Mutating an antibody Fv against a DUF4253 domain-containing protein

The target is a DUF4253 domain-containing protein from Gammaproteobacteria.

Target sequence: MNEFDIIKEKKTNGANYDLSSEDIINKLIDWNSKYGVSISHVDHNRFEISFTTLPDNLEALAQDIYSFCPDIIEQGYGCLDEMIEMFEESEQLIPDSIKEQIEGVDLNDDGYGLKVLQNVMSKDKKLVLWWD

Starting Fv, with VH and VL each numbered sequentially: VH: EVQLQESGPSLVKPSQTLSLTCSVTGDSVTKYVWSWIRKFPGNKLEYMGYISRKGRTHYHPSLKSRISITRDTSKNQYYLQLNSVTTEDTATYYCASLTTGVWGAGTTVTVSS VL: DIVLTQSPATLSVTPGDSVSLSCRASQSYLDYLHWYQQKSHESPRLLIKYTSTLASGIPSRFSGSGSGTDFTLSINSVETEDFGMYFCQQLYFPRYTFGGGTKLEIK

Backbone model:
């Protein structure tokens, strides 16, 4: 029994990016061999992933995650400047979770979302991966 | 004080492109995140997308293949373009700043042969 | 995507009654839920922002509460001007989602 068989059971996929459940399982097997991974909260287009061991330099892993799951950057970590604009327009304080994610990140730099992703991984060793 | 006004056709034929203008007065179109929302017969509201202060757009996935939101800072306007309309696109269309709660008066568009 | 389910669909009351309208989210997010009122032939009007913050110019008889997936709009002593549609709305970044609405009508 493969520890990632829940992906098949839930039919988890990224169909709008041509990713099948099998593609996701193969990626998880590869990451598991390199870093040690576990998954939870599995649904039809999302799951939480936890890493046991991360490399000292996260740039290559962050790029690999982005290539595998573009929405986490394109609709998430790469758009935090827009989320902050929305809080400011609403005269609402920025949530502490967002402040932590952007710590030390220049939101004016192109591609800042990969730096945010690295911050999140280095702090928690966890991510939610999702395809919209 | 910011005010918004929609303008455009009240009738569009199926398969054509629906084009709407939102005129912004009282502040710059570059100062807020601006959205388009529509209300269907039966009082269901649907968020369509937004354009950010830096001009980046985000669209609802159900519309992504046929929607475009743009702006013209010299005219202080932003726009909705919805391609390949069907009768299911008949609705009242609103421009809005959802973060500040400012809405236009709305414009009703009927898609009919 | 997040689904917002409002209940009841219709609520019939007499002016002076106190009422609660429910909005239930399909999943928890930032507790970042707004309430709007829309009367016939008008645009939506922001009542409550961020679950419990009263919007500018809104009477204190309106209040909001909730967290996680369960949110409530309360109207203490309904006035005749309060009849109309009520919508909840949440920002599930980068998208907004609206509930199906509750119609508040005179009994």
């Amino acid at each position: 029994m493969n520890e990632f068989d829940i992906i098949k059971e839930k039919k988890t996929n990224g169909a709008n990016y041509d990713l099948s459940s099998e593609d996701i399982i193969n990626k998880l097997i590869d990451w598991n061999s390199k870093y040690g991974v576990s998954i939870s909260h599995v649904d039809h287009n999302r799951f939480e992933i936890s890493f046991t061991t991360l490399p000292d330099n996260l740039e290559a892993l962050a790029q690999d995650i982005y290539s595998f799951c573009p929405d986490i950057i394109e609709q998430g970590y790469g758009c935090l400047d827009e989320m902050i604009e929305m809080f400011e327009e609403s005269e609402q304080l920025i949530p502490d979770s967002i402040k932590e994610q952007i710590e030390g990140v220049d939101l004016n730099d192109d591609g800042y979302g990969l730096k945010v992703l690295q911050n999140v991984m280095s702090k928690d060793k966890k991510l939610v991966l999702w395809w919209d | 004080e910011v005010q918004l006004q929609e303008s455009g056709p009240s009738l569009v034929k199926p398969s054509q492109t629906l084009s709407l203008t939102c005129s912004v007065t009282g502040d710059s179109v570059t100062k807020y995140v601006w959205s388009w929302i529509r209300k269907f017969p039966g009082n269901k509201l649907e968020y369509m997308g937004y354009i950010s202060r830096k001009g980046r757009t985000h669209y609802h996935p159900s519309l992504k293949s046929r929607i475009s939101i743009t702006r013209d800072t010299s005219k202080n306007q932003y726009y909705l373009q919805l391609n390949s309309v069907t009768t299911e696109d008949t609705a009242t269309y609103y421009c809005a700043s959802l973060t500040t709660g400012v809405w236009g008066a709305g414009t009703t568009v009927t898609v009919s042969s | 995507d997040i689904v917002l389910t409002q209940s009841p669909a219709t609520l019939s009351v007499t002016p002076g009654d106190s009422v609660s309208l429910s909005c239930r989210a399909s999943q928890s997010y930032l507790d970042y839920l707004h309430w709007y009122q829309q009367k016939s032939h008008e645009s939506p009007r922001l009542l409550i922002k961020y679950t419990s913050t009263l919007a500018s110019g809104i009477p204190s008889r309106f209040s909001g509460s909730g967290s996680g997936t369960d949110f409530t709009l309360s109207i203490n002593s309904v006035e005749t001007e309060d009849f109309g549609m009520y919508f909840c709305q949440q920002l599930y970044f980068p998208r907004y989602t609206f509930g199906g609405g509750t119609k508040l009508e005179i009994k």

All structures and binding outcomes here are computed predictions, not measurements.

1. VH H58R + VL Y50D + VL R95N is predicted to bind far worse than the starting Fv, which remains the running best. Originally, VH His58 hydrogen-bonds to target Glu82, VL Tyr50 lies against target Phe87, Ser90 and Gln92, and VL Arg95 pairs with target Asp132. The mutant cannot be placed reliably, but losing an aromatic ring and bringing aspartate to an acidic surface may both hurt.

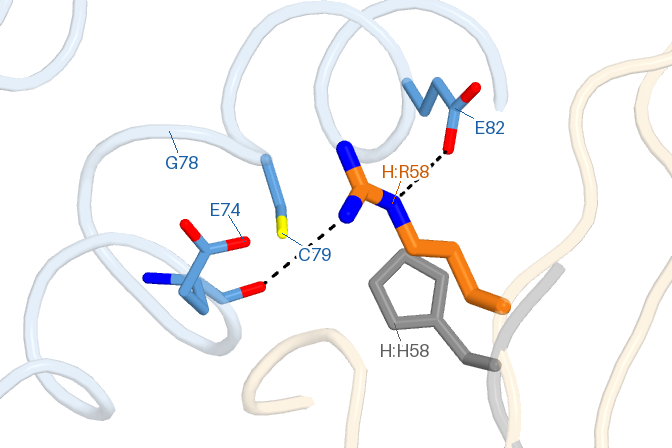
VH H58R is shown with the old side chain gray, the new one orange, and target Glu74, Cys79 and Glu82 blue. Here and below, any dashes link polar atoms that lie close in one sampled model; some don't hold up in repeat predictions, and the text doesn't count them.

2. VH R56N + VH H58Y is predicted to weaken binding greatly. VH Arg56 forms a salt bridge with target Glu74 and hydrogen-bonds to its backbone, while both original residues contact target Glu82. No dependable complex emerges, though a shorter, neutral asparagine seems unlikely to replace the arginine's interactions.

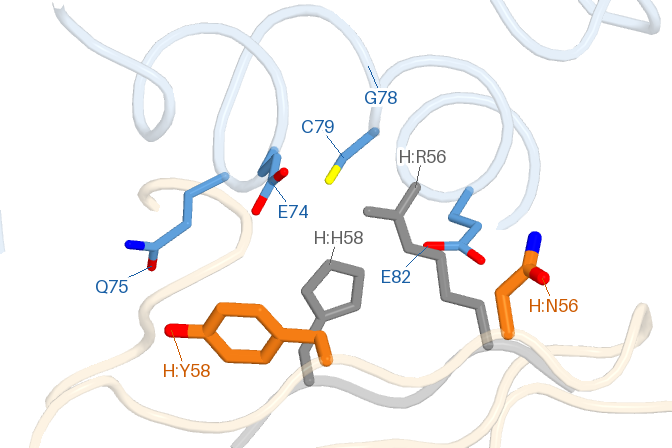
VH R56N + VH H58Y appears beside target Glu74, Gln75 and Glu82.

3. With VH K54S, the Fv is predicted to bind much worse. The mutation removes the lysine that pairs with target Asp81. The resulting geometry is uncertain, but this single change suggests that positive charge matters beside the acidic helix.

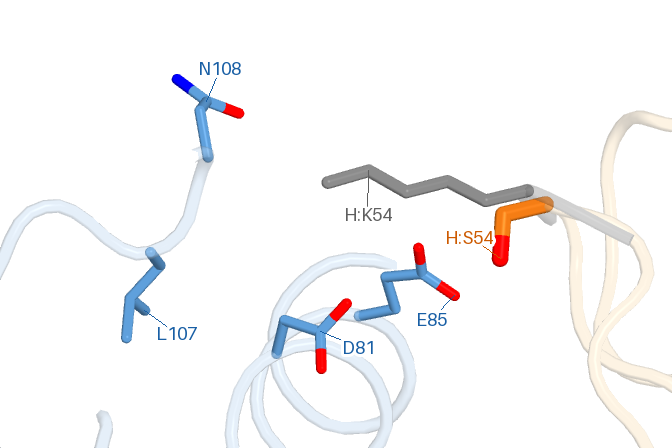
VH K54S is shown near target Asp81 and Glu85.

4. VL F93N is predicted to weaken binding sharply. In CDR-L3, the phenylalanine rests on target Cys79, Glu82, Met83 and Met86. A small polar amide probably covers this largely nonpolar patch poorly, although there is no trustworthy mutant structure to confirm it.

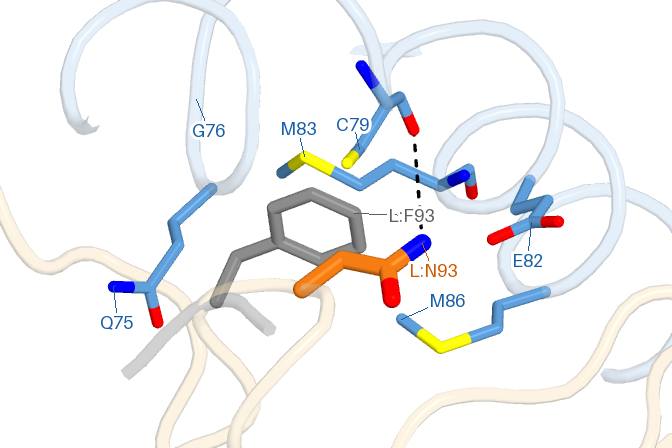
VL F93N is drawn with target Cys79, Glu82, Met83 and Met86.

5. For VH T99I + VL K49W, the prediction is far worse binding. VH Thr99 touches target Met86 and hydrogen-bonds to Glu89, while framework VL Lys49 bonds to the backbone of target Ser90. The mutant's placement is unresolved; bulkier, more hydrophobic side chains may disrupt these polar contacts.

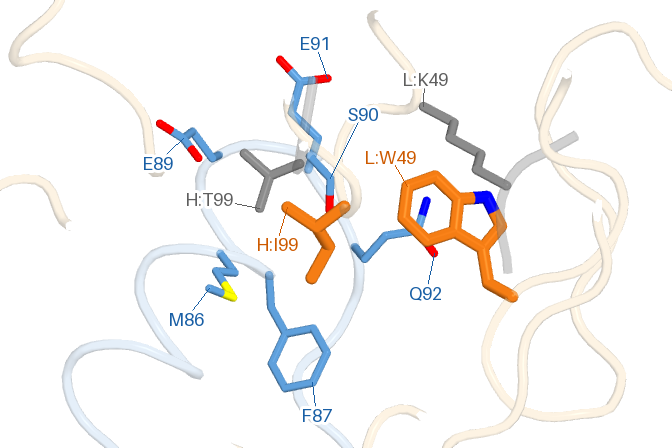
VH T99I + VL K49W appears with target Met86, Glu89 and Ser90.

6. VL Y29N + VL L30A is predicted to bind worse. The original CDR-L1 residues only graze target Met83 and Phe87, and their replacements make no lasting contact. VL Tyr50 also loses its packing against target Phe87, suggesting that these peripheral residues support their neighbors.

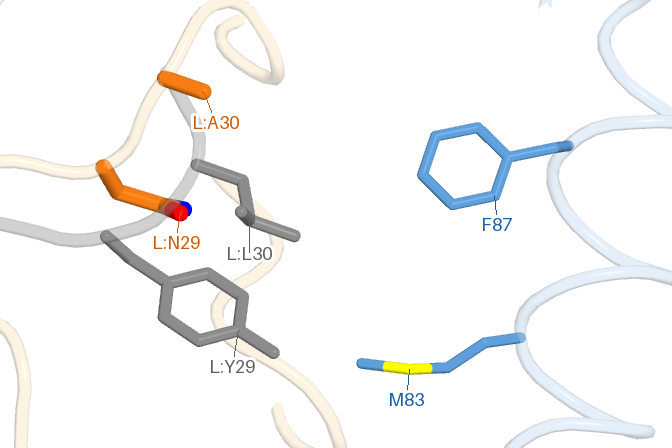
VL Y29N + VL L30A is shown with target Met83 and Phe87.

7. VL P94T is predicted to strengthen binding greatly and becomes the running best. Proline lies against target Gln75, whereas threonine meets Cys79. VL Tyr29 gains packing with target Leu80 and Met83 and a hydrogen bond to Gln101. Meanwhile, VL Phe93 leaves target Cys79 and Glu82, and VH Thr99 loses its backbone bond to target Ser90. Threonine may let CDR-L3 settle differently, bringing CDR-L1 onto the target.

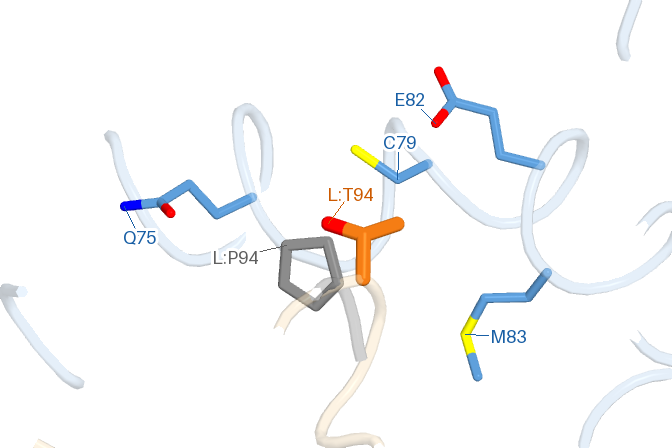
VL P94T is drawn beside target Gln75 and Cys79.

8. Adding VH S52A + VH T99V + VL T94Y is predicted to weaken binding severely. VH Ser52 contacts target Glu82, VH Thr99 hydrogen-bonds to target Glu89, and VL Thr94 touches target Cys79. Both VH mutations remove hydroxyls, and tyrosine may crowd its site, but without a reliable structure the cause remains open.

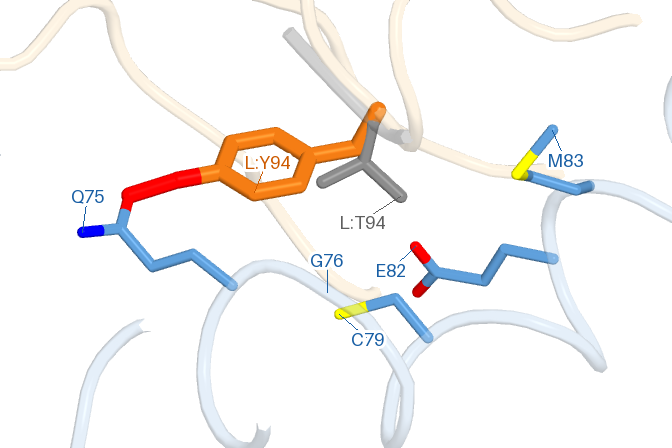
VL T94Y appears near target Gln75, Cys79 and Met83.

9. VH Y32A + VL Y50W leaves predicted binding about the same and is not kept. VL Trp50 reproduces tyrosine's packing against target Phe87, Ser90 and Gln92, along with the Ser90 hydrogen bond. VH Ala32 only brushes target Glu89, which also loses packing from VH Thr99. Either both mutations are tolerated or their effects cancel.

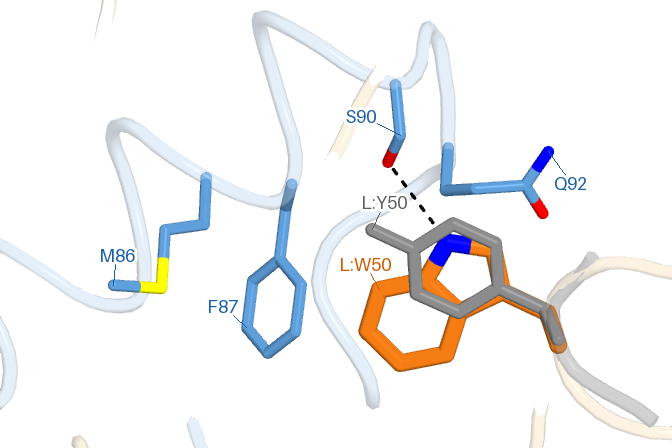
VL Y50W is shown with target Phe87, Ser90 and Gln92.

10. VL Y32L + VL R95V is predicted to bind better, and both mutations join the running best. VL Leu32 keeps tyrosine's contact with target Phe87 but not Pro95. VL Val95 gives up the salt bridge to target Asp132 and scarcely reaches Gln75. Elsewhere, VL Asp1 gains contacts with target His44 and Asn45, and VL Gln27 trades a hydrogen bond to target Arg46 for packing on Val128. These shifts may outweigh the losses, which include packing by VL Leu30 and VL Tyr96.

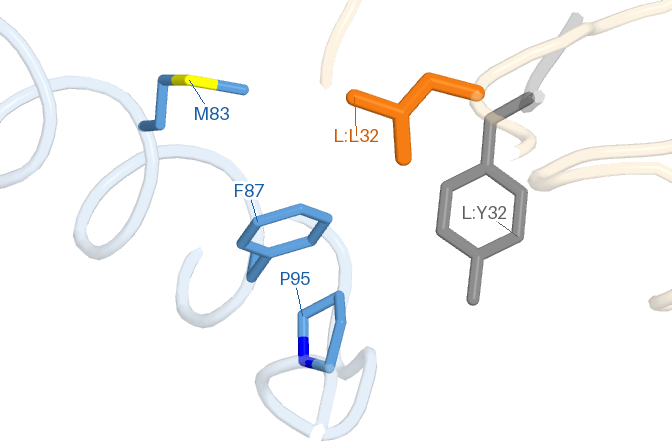
VL Y32L is drawn with target Met83, Phe87 and Pro95.

11. With VH H58R + VL L91Q + VL V95R, predicted binding is essentially unchanged, so the running best stands. VH Arg58 forms a salt bridge with target Glu82 and bonds to the Glu74 backbone, while VL Arg95 regains target Asp132. VL position 91 remains marginal to the interface. The recent contacts with target His44, Asn45 and Val128 disappear, perhaps offsetting the new charge pairs.

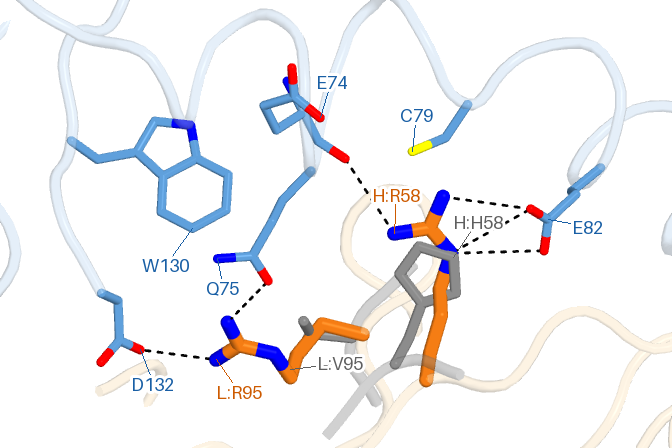
VH H58R + VL V95R appears with target Glu74, Gln75, Glu82 and Asp132.

12. VH H58R alone is predicted to weaken binding. Arginine replaces histidine's hydrogen bond to target Glu82 with a salt bridge and also reaches Glu74 and Cys79. However, VL Asp1 and VL Gln27 lose their packing on target His44 and Val128. A locally attractive pairing may therefore carry a cost elsewhere.

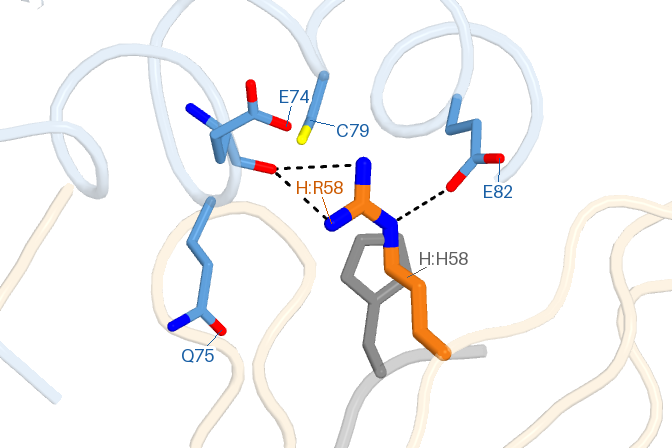
VH H58R is shown beside target Glu74, Cys79 and Glu82.

13. VH V33F + VH H58R + VL L91Q is predicted to strengthen binding, and all three are carried forward. In CDR-H1, Phe33 retains valine's contacts with target Met86 and Glu89 and extends across Glu82 and Glu85. VH Arg58 makes the same contacts as in design 12, but the packing on target His44 and Val128 survives. VL Gln91, like leucine, only skims target Met83 and Met86. The ring's broader coverage is a plausible source of the gain, although no design isolates it.

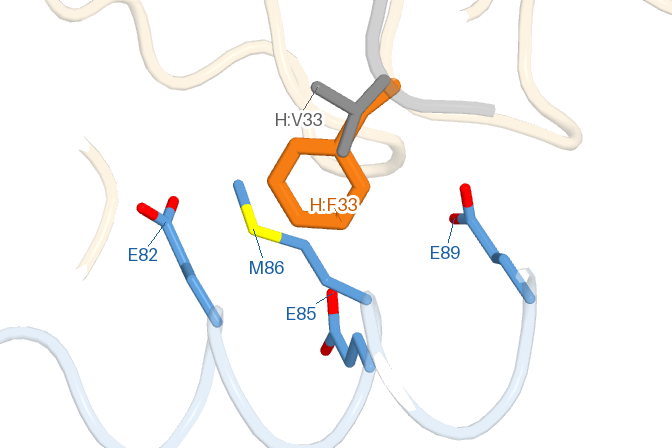
VH V33F is drawn with target Glu82, Glu85, Met86 and Glu89.

14. VH Y32F + VL F93L + VL T94S is predicted to bind far worse. VH Phe32 preserves the contact with target Glu89. VL Phe93 by now spans target Gly76, Tyr77, Leu80, Met83 and Trp130, of which leucine keeps only Gly76 and Trp130. VL Ser94 exchanges threonine's contact with target Met86 for Gln75 and Cys79, and VL Tyr29 loses its bond to target Gln101. Lost hydrophobic packing probably outweighs serine's new hydrogen bonds.

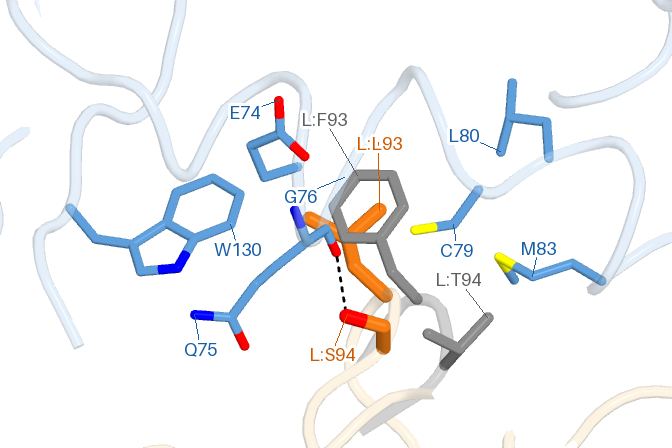
VL F93L + VL T94S appears with target Gln75, Gly76, Leu80, Met83 and Trp130.

Design 13 is the overall best and is predicted to bind far better than the start. It carries VH V33F + VH H58R + VL Y32L + VL L91Q + VL P94T + VL R95V.

Final sequence: VH: EVQLQESGPSLVKPSQTLSLTCSVTGDSVTKYFWSWIRKFPGNKLEYMGYISRKGRTRYHPSLKSRISITRDTSKNQYYLQLNSVTTEDTATYYCASLTTGVWGAGTTVTVSS VL: DIVLTQSPATLSVTPGDSVSLSCRASQSYLDLLHWYQQKSHESPRLLIKYTSTLASGIPSRFSGSGSGTDFTLSINSVETEDFGMYFCQQQYFTVYTFGGGTKLEIK

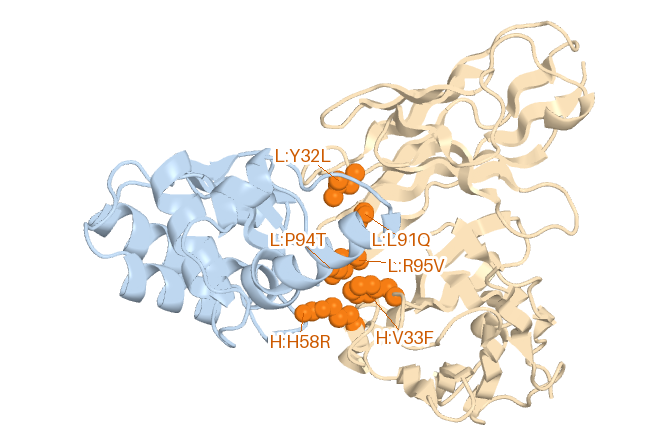
The final complex shows the target in pale blue, the binder in pale orange, and side chains changed from the start as orange spheres.

The predictions favor a binder that combines aromatic packing with well-placed positive charge along the target's acidic helix. VH Phe33 and VH Tyr50 cover the area around target Glu82 and Met86, while VH Arg53, Lys54, Arg56 and Arg58 pair with target Glu82, Glu85 and Glu89. VH Thr99 and VL Lys49 supply hydrogen bonds near target Ser90.

In VL, they favor phenylalanine at 93 for the patch around target Met83 and Trp130, threonine at 94, tyrosine at 29 reaching target Gln101, and a hydrogen-bonding aromatic at 50 beside target Phe87. They disfavor shrinking VL Phe93, trimming VL Tyr29 and Leu30 together, or replacing VH Lys54 with serine. Combinations that remove VH Arg56 or make VH position 99 nonpolar also fare poorly. Extra salt bridges do not by themselves improve predicted binding, so each is best judged alongside the packing it displaces.